# Fitting a minibinder to a JAB domain-containing protein

How can a small protein cover greasy side chains while also satisfying the charges and backbone groups scattered among them? This site on a JAB domain-containing protein from Sphingomonadaceae poses that problem, and a 66-residue minibinder meets it with two helices.

Target sequence: MTDFFEMPERWVLPDFIWKQSLEDMALDGAKGCEGVALWLGRHHEGAAVISACVLLRGPGVVKRPNHLSISAGLMNQVTMAALELDLILIGQVHSHSPLASTDLSYPDRYLGITERGYLSLVAPDFAQNPATRLAHCGVHVHEGAAGWRRMAAAEISSRFELPDLTPHAPLVIGGPA

Starting binder: MSRRERREARKRRLKEQFEQFQRNLDSGDDPPLSLQLPADASGPANAYEYWQYLFRAWYAIRADDR

A model of the two together, with the target as the first chain:
């Protein structure tokens, strides 16, 4: 298998997309469950620019207190939407309970997407704090053969920009909003 | 055929594969055995691996566009 992704030098994550991600995961967190959001975007001059938040609904996503899974069919719908928008999957965020760390679990590391440059963030506290910032999260990037690496706080602040751009609606895929 | 035209043709063919895969999943059928894989790749063992093959094909098209 050959890595197809460039490793981005920086990520642009519009603040409204971060907020959409936290807000949706907080709905699941209020039920004592993990939540998830996916991010679509494109590469531009060394940056990965995130431009759409994907929220998942329906039977293709399983959200439990200590378990999160997304079916192949639901992921297929996500990638069809990405193809139509001429975007790619840039990364994701999911939430863990207040009792768990923000490290990636074994399923997170080995059973999900493992392409070079892919982001996988873990938000604490079932995303119940709307003021959660990236530095509060486990921020992980996949390095291909070297596997997942968790970023230190200084790296997060130097490599991420969260501009205050005009919001647009998230993509809701797999079921009703 | 230009580079842009080849990209659009690849995108169209891939879109058809995504749509066929979705139809197979909706009907409960297994993915088609006639998947075209790179000569050095193992075939997918399950629906998730088949989705990963399609997902990587899309990213390869996007990588060529850069």
């Amino acid at each position: 298998m050959t890595d197809f992704f460039e490793m981005p030098e920086r990520w642009v994550l519009p603040d409204f997309i971060w907020k959409q991600s936290l807000e949706d995961m907080a709905l699941d967190g209020a039920k004592g469950c993990e939540g998830v959001a996916l991010w679509l975007g494109r590469h531009h001059e060394g940056a990965a620019v995130i431009s759409a938040c994907v929220l998942l609904r329906g039977p293709g996503v399983v959200k439990r207190p200590n378990h999160l899974s997304i079916s192949a069919g639901l992921m297929n719908q996500v990638t069809m939407a990405a193809l139509e928008l001429d975007l790619i999957l840039i990364g994701q965020v999911h939430s863990h309970s207040p009792l768990a760390s923000t490290d990636l679990s074994y399923p997170d590391r080995y059973l999900g997407i493992t392409e070079r440059g892919y982001l996988s963030l873990v938000a604490p506290d079932f995303a119940q704090n709307p003021a959660t910032r990236l530095a509060h999260c486990g921020v992980h990037v996949h390095e291909g053969a070297a596997g997942w690496r968790r970023m230190a706080a200084a790296e997060i602040s130097s490599r991420f920009e969260l501009p205050d751009l005009t919001p647009h609606a998230p993509l809701v895929i797999g079921g009703p909003a | 055929m230009s580079r842009r035209e080849r990209r659009e043709a690849r995108k169209r063919r891939l879109k058809e594969q995504f749509e066929q895969f979705q139809r197979n999943l909706d009907s409960g059928d297994d993915p088609p055995l006639s998947l075209q894989l790179p000569a050095d790749a193992s075939g997918p063992a399950n629906a998730y691996e088949y989705w990963q093959y399609l997902f990587r094909a899309w990213y390869a098209i996007r990588a060529d566009d850069r």

All structures and binding outcomes here come from prediction rather than measurement. Each variant changes the working design, meaning the best binder so far.

## 1. A60Q

Binder A60, in helix 2, rests against target F4. What does a longer, polar glutamine do there?

Computed binding holds steady, so alanine stays. Q60 only grazes F4, suggesting that its extra length adds little.

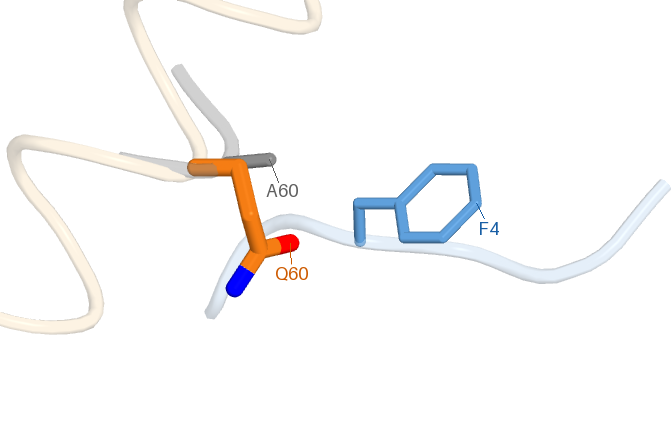
A60Q beside target F4, with the old side chain gray, the new one orange and target residues blue. These views use one predicted model apiece and draw its polar contacts as dashes; the text counts only contacts that most of the models share.

## 2. A63L

Farther along helix 2, A63 just brushes target F4. How does leucine compare?

The change is predicted to diminish binding and is dropped. L63 packs against target F4 and F5, so the contacts alone do not explain the loss.

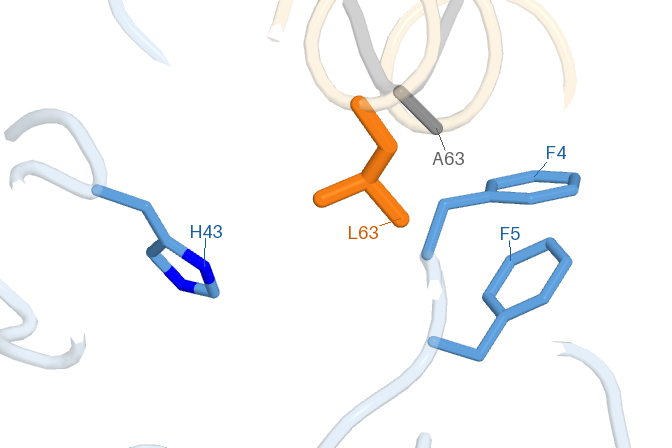
A63L with target F4, F5 and H43.

## 3. K15H, W51F, F55M and W58Y

In helix 1, K15 forms a salt bridge with target E84. In helix 2, W51 hydrogen-bonds to target T79 and the M75 backbone, F55 covers target L89, I113 and E115, and W58 hydrogen-bonds to the target's L87 backbone. What if all four change?

The modelled interface deteriorates sharply, and the variant, which cannot be placed reliably, is discarded. Losing both tryptophans' ring NH donors is a plausible cause, though no single change can be blamed.

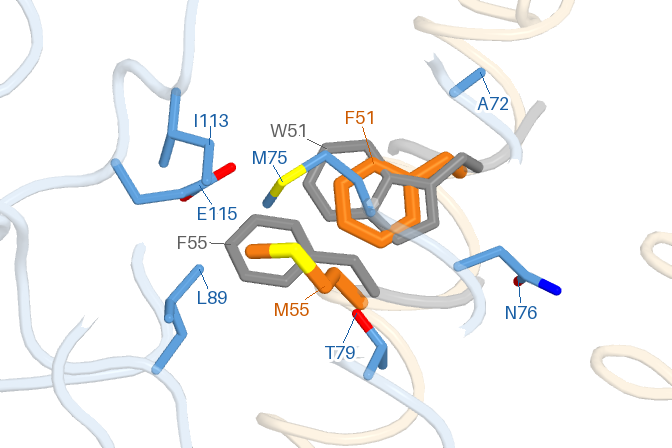
W51F and F55M among target M75, T79, L89, I113 and E115.

## 4. Q22V

Q22, in helix 1, hydrogen-bonds to target N76 and lies against M80. What follows from substituting valine?

Computed binding goes down steeply, so glutamine remains. No dependable bound arrangement emerges. Valine's short, branched side chain cannot hydrogen-bond and suits helices less well, either of which might matter.

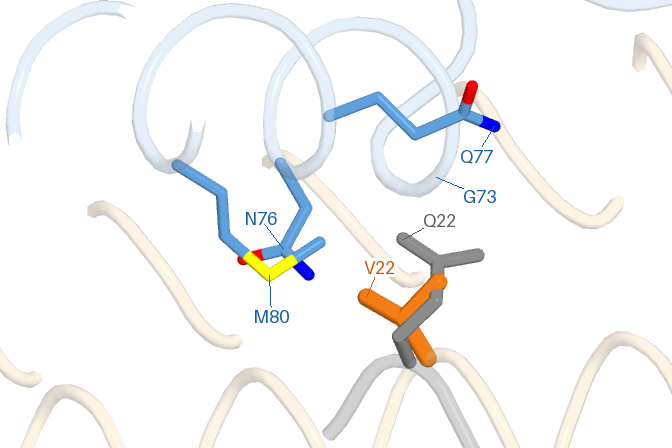
Q22V laid onto the earlier design's pose, with target G73, N76, Q77 and M80.

## 5. R62Y

R62, in helix 2, pairs with target D86 and touches I88, with the target's positive R42 nearby. How does tyrosine fare?

It is predicted to boost binding and joins the working design. Y62 lies against target R42 and I88 and hydrogen-bonds to the H43 backbone. Elsewhere, binder L14 gains contact with target L83, while binder K11 loses its hydrogen bond there. Replacing charge repulsion with ring packing probably outweighs the lost salt bridge.

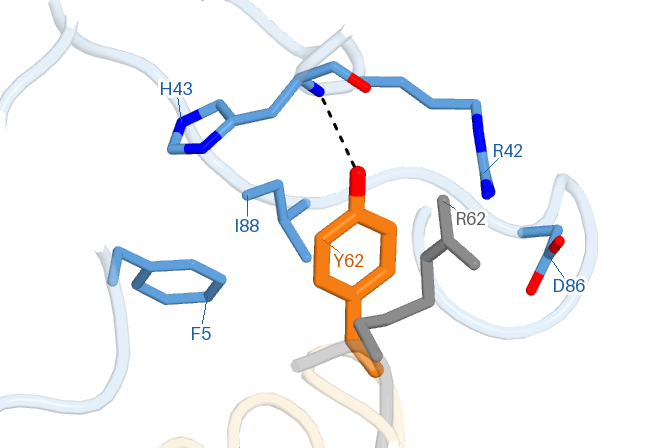
R62Y with target F5, R42, H43, D86 and I88.

## 6. F18M

F18, in helix 1, sits on target T79, M80 and L83, and its backbone hydrogen-bonds to N76. What happens with methionine?

Computed binding goes up, and the change is kept. M18 has the same partners, while binder Q22 now reaches target G73 and binder W58 reaches target T79. A flexible hydrophobic chain may let the helices settle more snugly.

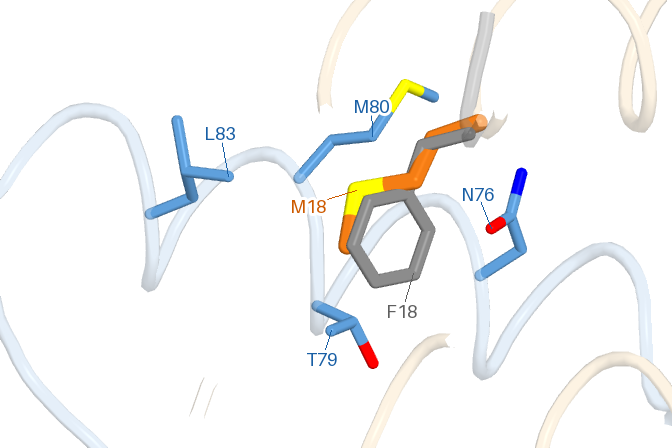
F18M against target N76, T79, M80 and L83.

## 7. R7F, D29E, F55N and A60Q

R7, in helix 1, pairs with target D86, and binder F55 now touches target F5 and L89. The binder's A60 and loop residue D29 have no consistent partner. What do these four changes do together?

The modelled interface improves, and all four carry forward. F7 barely reaches target D86, E29 stays unengaged, N55 hydrogen-bonds to target T79, and Q60 meets target F4. Binder Q52 and Y59 gain hydrogen bonds to the target backbone at G112 and L89, respectively. These polar links may explain the gain, but no change earns individual credit.

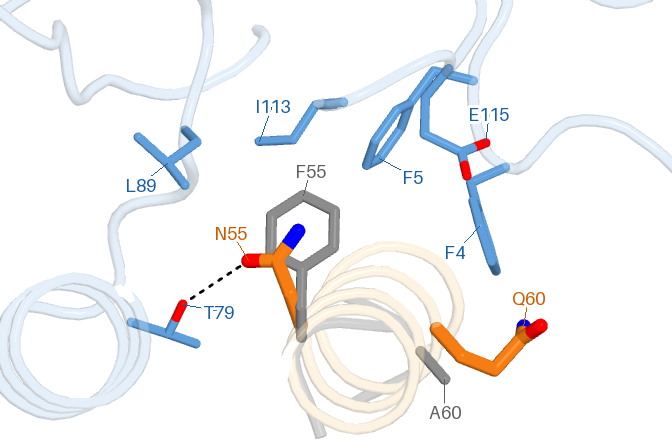
F55N and A60Q with target F4, F5, T79 and L89.

## 8. M18A, R56Q, Y59K and Q60E

M18 covers target T79, M80 and L83. In helix 2, R56 pairs with target E115, Y59 lies on target F4, F5 and I88 while bonding to the L89 backbone, and Q60 touches target F4. Where does this combination lead?

Computed binding goes down, and the variant is set aside. Of the three packing partners, A18 retains only M80. The salt bridge to E115 passes from position 56 to K59, which lacks the backbone bond, while E60 still touches F4. Thinner packing and lost hydrogen bonds may share the blame.

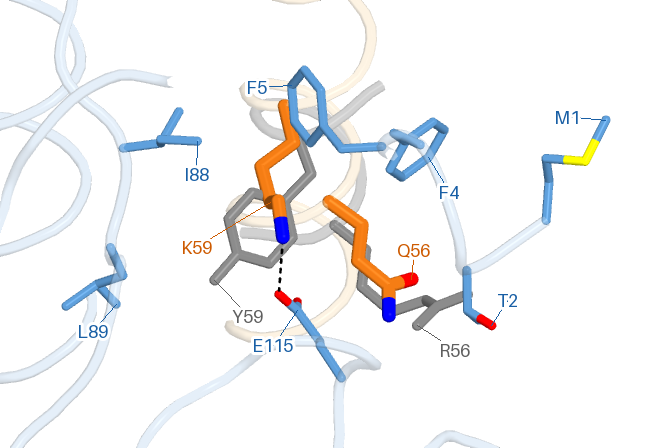
Y59K and R56Q near target M1, F4, F5, L89 and E115.

## 9. K11Y, L14Y, K15R and R56K

In helix 1, K11 and L14 both touch target L83. Binder K11, K15 and R56 form salt bridges with target D86, E84 and E115, respectively. What comes of two tyrosines and two swaps that preserve charge?

Together they are predicted to diminish binding greatly, and none is kept. Both tyrosines touch L83 and R15 still pairs with E84, but positions 11 and 56 lose their salt bridges. Binder M18 also loses contact with L83, which may reflect crowding by the rings.

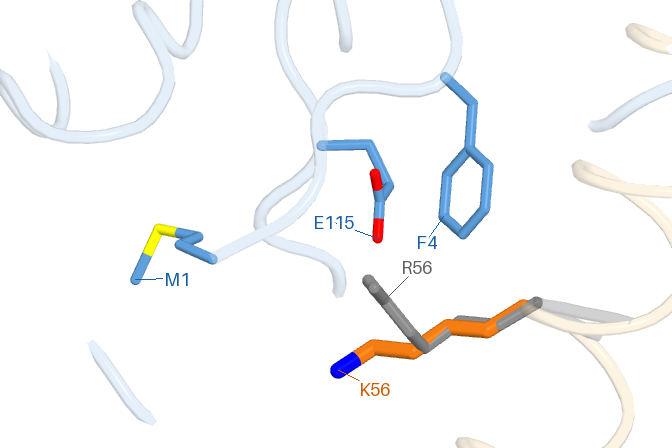
R56K with target M1, F4 and E115.

## 10. Q17L

Q17, in helix 1, makes no lasting contact with the target. Does leucine alter anything?

Predicted binding is about the same, and the working design stands. L17 also finds no partner, which probably explains the indifference.

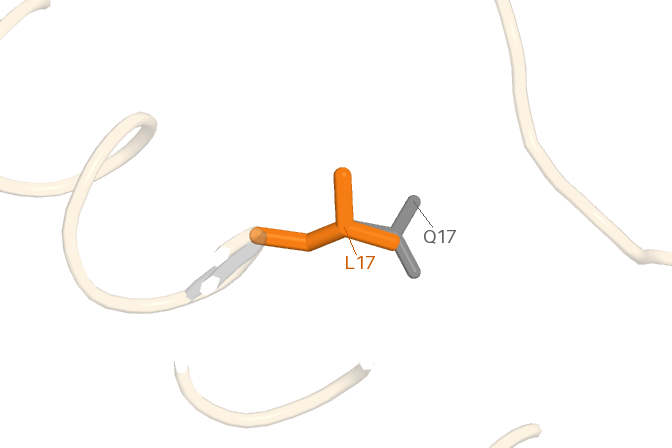
Q17L, with no target residue close enough to be drawn.

## 11. Q52L

Q52, in helix 2, hydrogen-bonds to the target's G112 backbone. What if it becomes leucine?

The modelled interface neither improves nor deteriorates, so Q52 stays. L52 leans on target I113, perhaps trading a hydrogen bond for packing of similar worth.

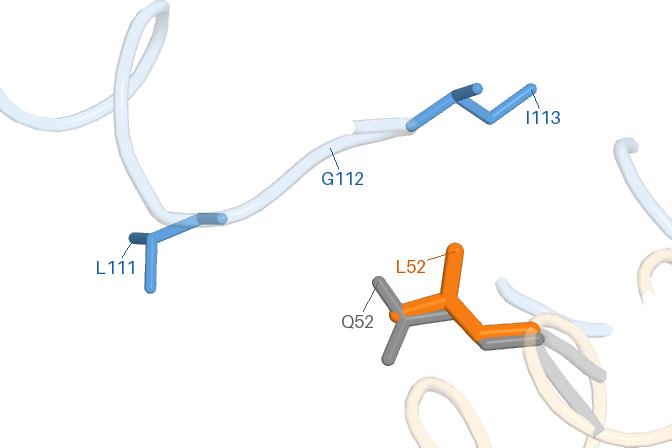
Q52L beside target L111, G112 and I113.

## 12. R56K

R56 lies along target M1 and F4 and pairs with E115. How does lysine do on its own?

Computed binding is essentially unchanged, and arginine is retained. K56 loses M1 but keeps F4 and the salt bridge, suggesting that either positive side chain serves.

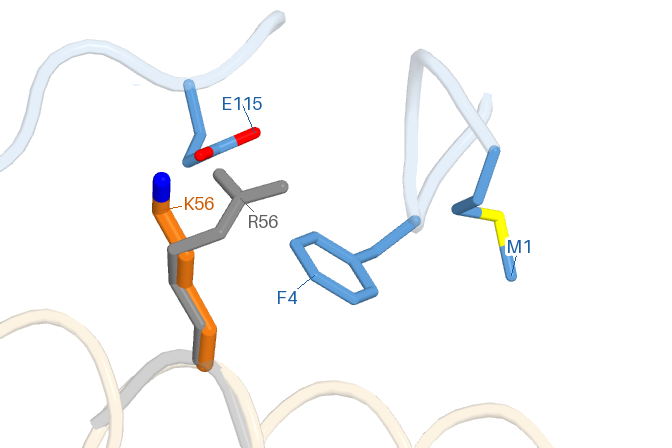
R56K alongside target M1, F4 and E115.

## 13. K15R

K15 rests against target E84 in a salt bridge. What does arginine alone do here?

Binding is predicted to stay level, so lysine remains. R15 keeps the same pairing, which probably suffices. With K15R and R56K each tolerated alone, suspicion in variant 9 shifts toward the tyrosines or the combination.

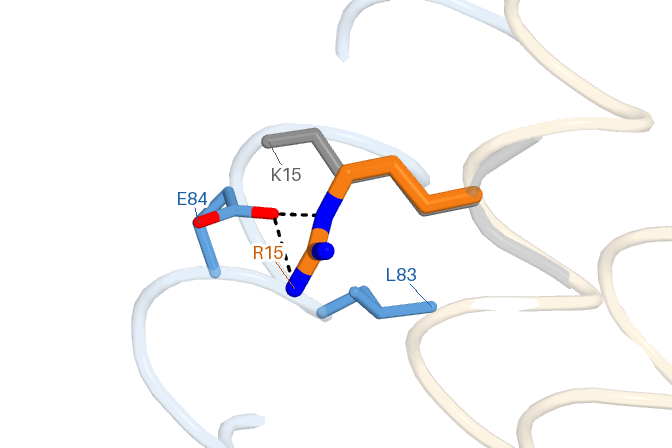
K15R with target L83 and E84.

## 14. L25V, Y48D, Q60M and A63T

L25, in helix 1, skims target A72 and G73. In helix 2, Y48 rests on target A72, Q60 on target F4, and A63 on target F4 and F5. How does this set fare?

The modelled interface deteriorates, and the changes are dropped. V25 and D48 make only glancing contact, M60 and T63 have no steady partners, and binder Q52 and N55 lose their hydrogen bonds. Loosening along helix 2 is a possible cause, though its source is unclear.

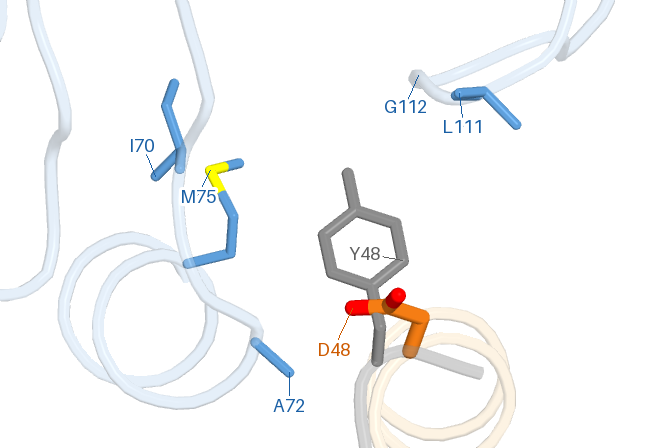
Y48D near target I70, A72, M75, L111 and G112.

## 15. Y48E

Binder Y48 lies against target A72. What happens when glutamate takes its place?

Computed binding hardly moves, and tyrosine stays. E48 merely grazes target A72 and L111, so the ring seems dispensable, and its loss alone is unlikely to explain variant 14.

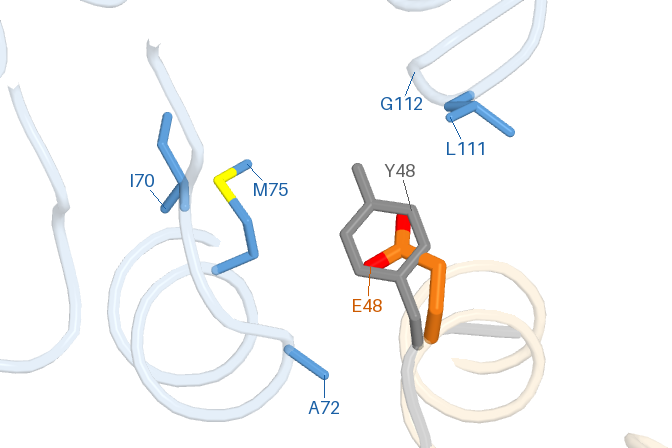
Y48E near target I70, A72, M75, L111 and G112.

## What this target wants

The best design is variant 7, which carries R7F, F18M, D29E, F55N, A60Q and R62Y. It is predicted to bind far better than the start, with a confidently modelled interface.

Final sequence: MSRRERFEARKRRLKEQMEQFQRNLDSGEDPPLSLQLPADASGPANAYEYWQYLNRAWYQIYADDR

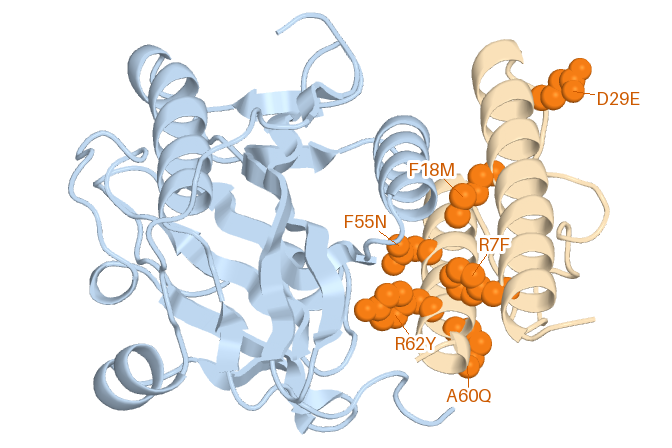
The whole final complex, with the target pale blue, the binder pale orange and side chains that differ from the start as orange spheres.

On binder helix 1, the predictions favor flexible, hydrophobic methionine at 18 over target T79, M80 and L83, and glutamine at 22 bonding to target N76. Either lysine or arginine at 15 suits target E84.

On helix 2, they favor tyrosine over arginine at 62, beside target R42, and accept either positive residue at 56, facing target E115. Binder W51, W58 and Y59 combine aromatic packing with hydrogen bonds to the target backbone, and polar N55 bonds to target T79, though these positions are tested only in groups. Positions 17, 48, 52 and 60 show some latitude.

The predictions argue against valine at 22, leucine in place of the small alanine at 63, and the combinations that replace both tryptophans or put tyrosines at 11 and 14. Overall, they favor packing paired with well-placed hydrogen bonds over added hydrophobic bulk alone.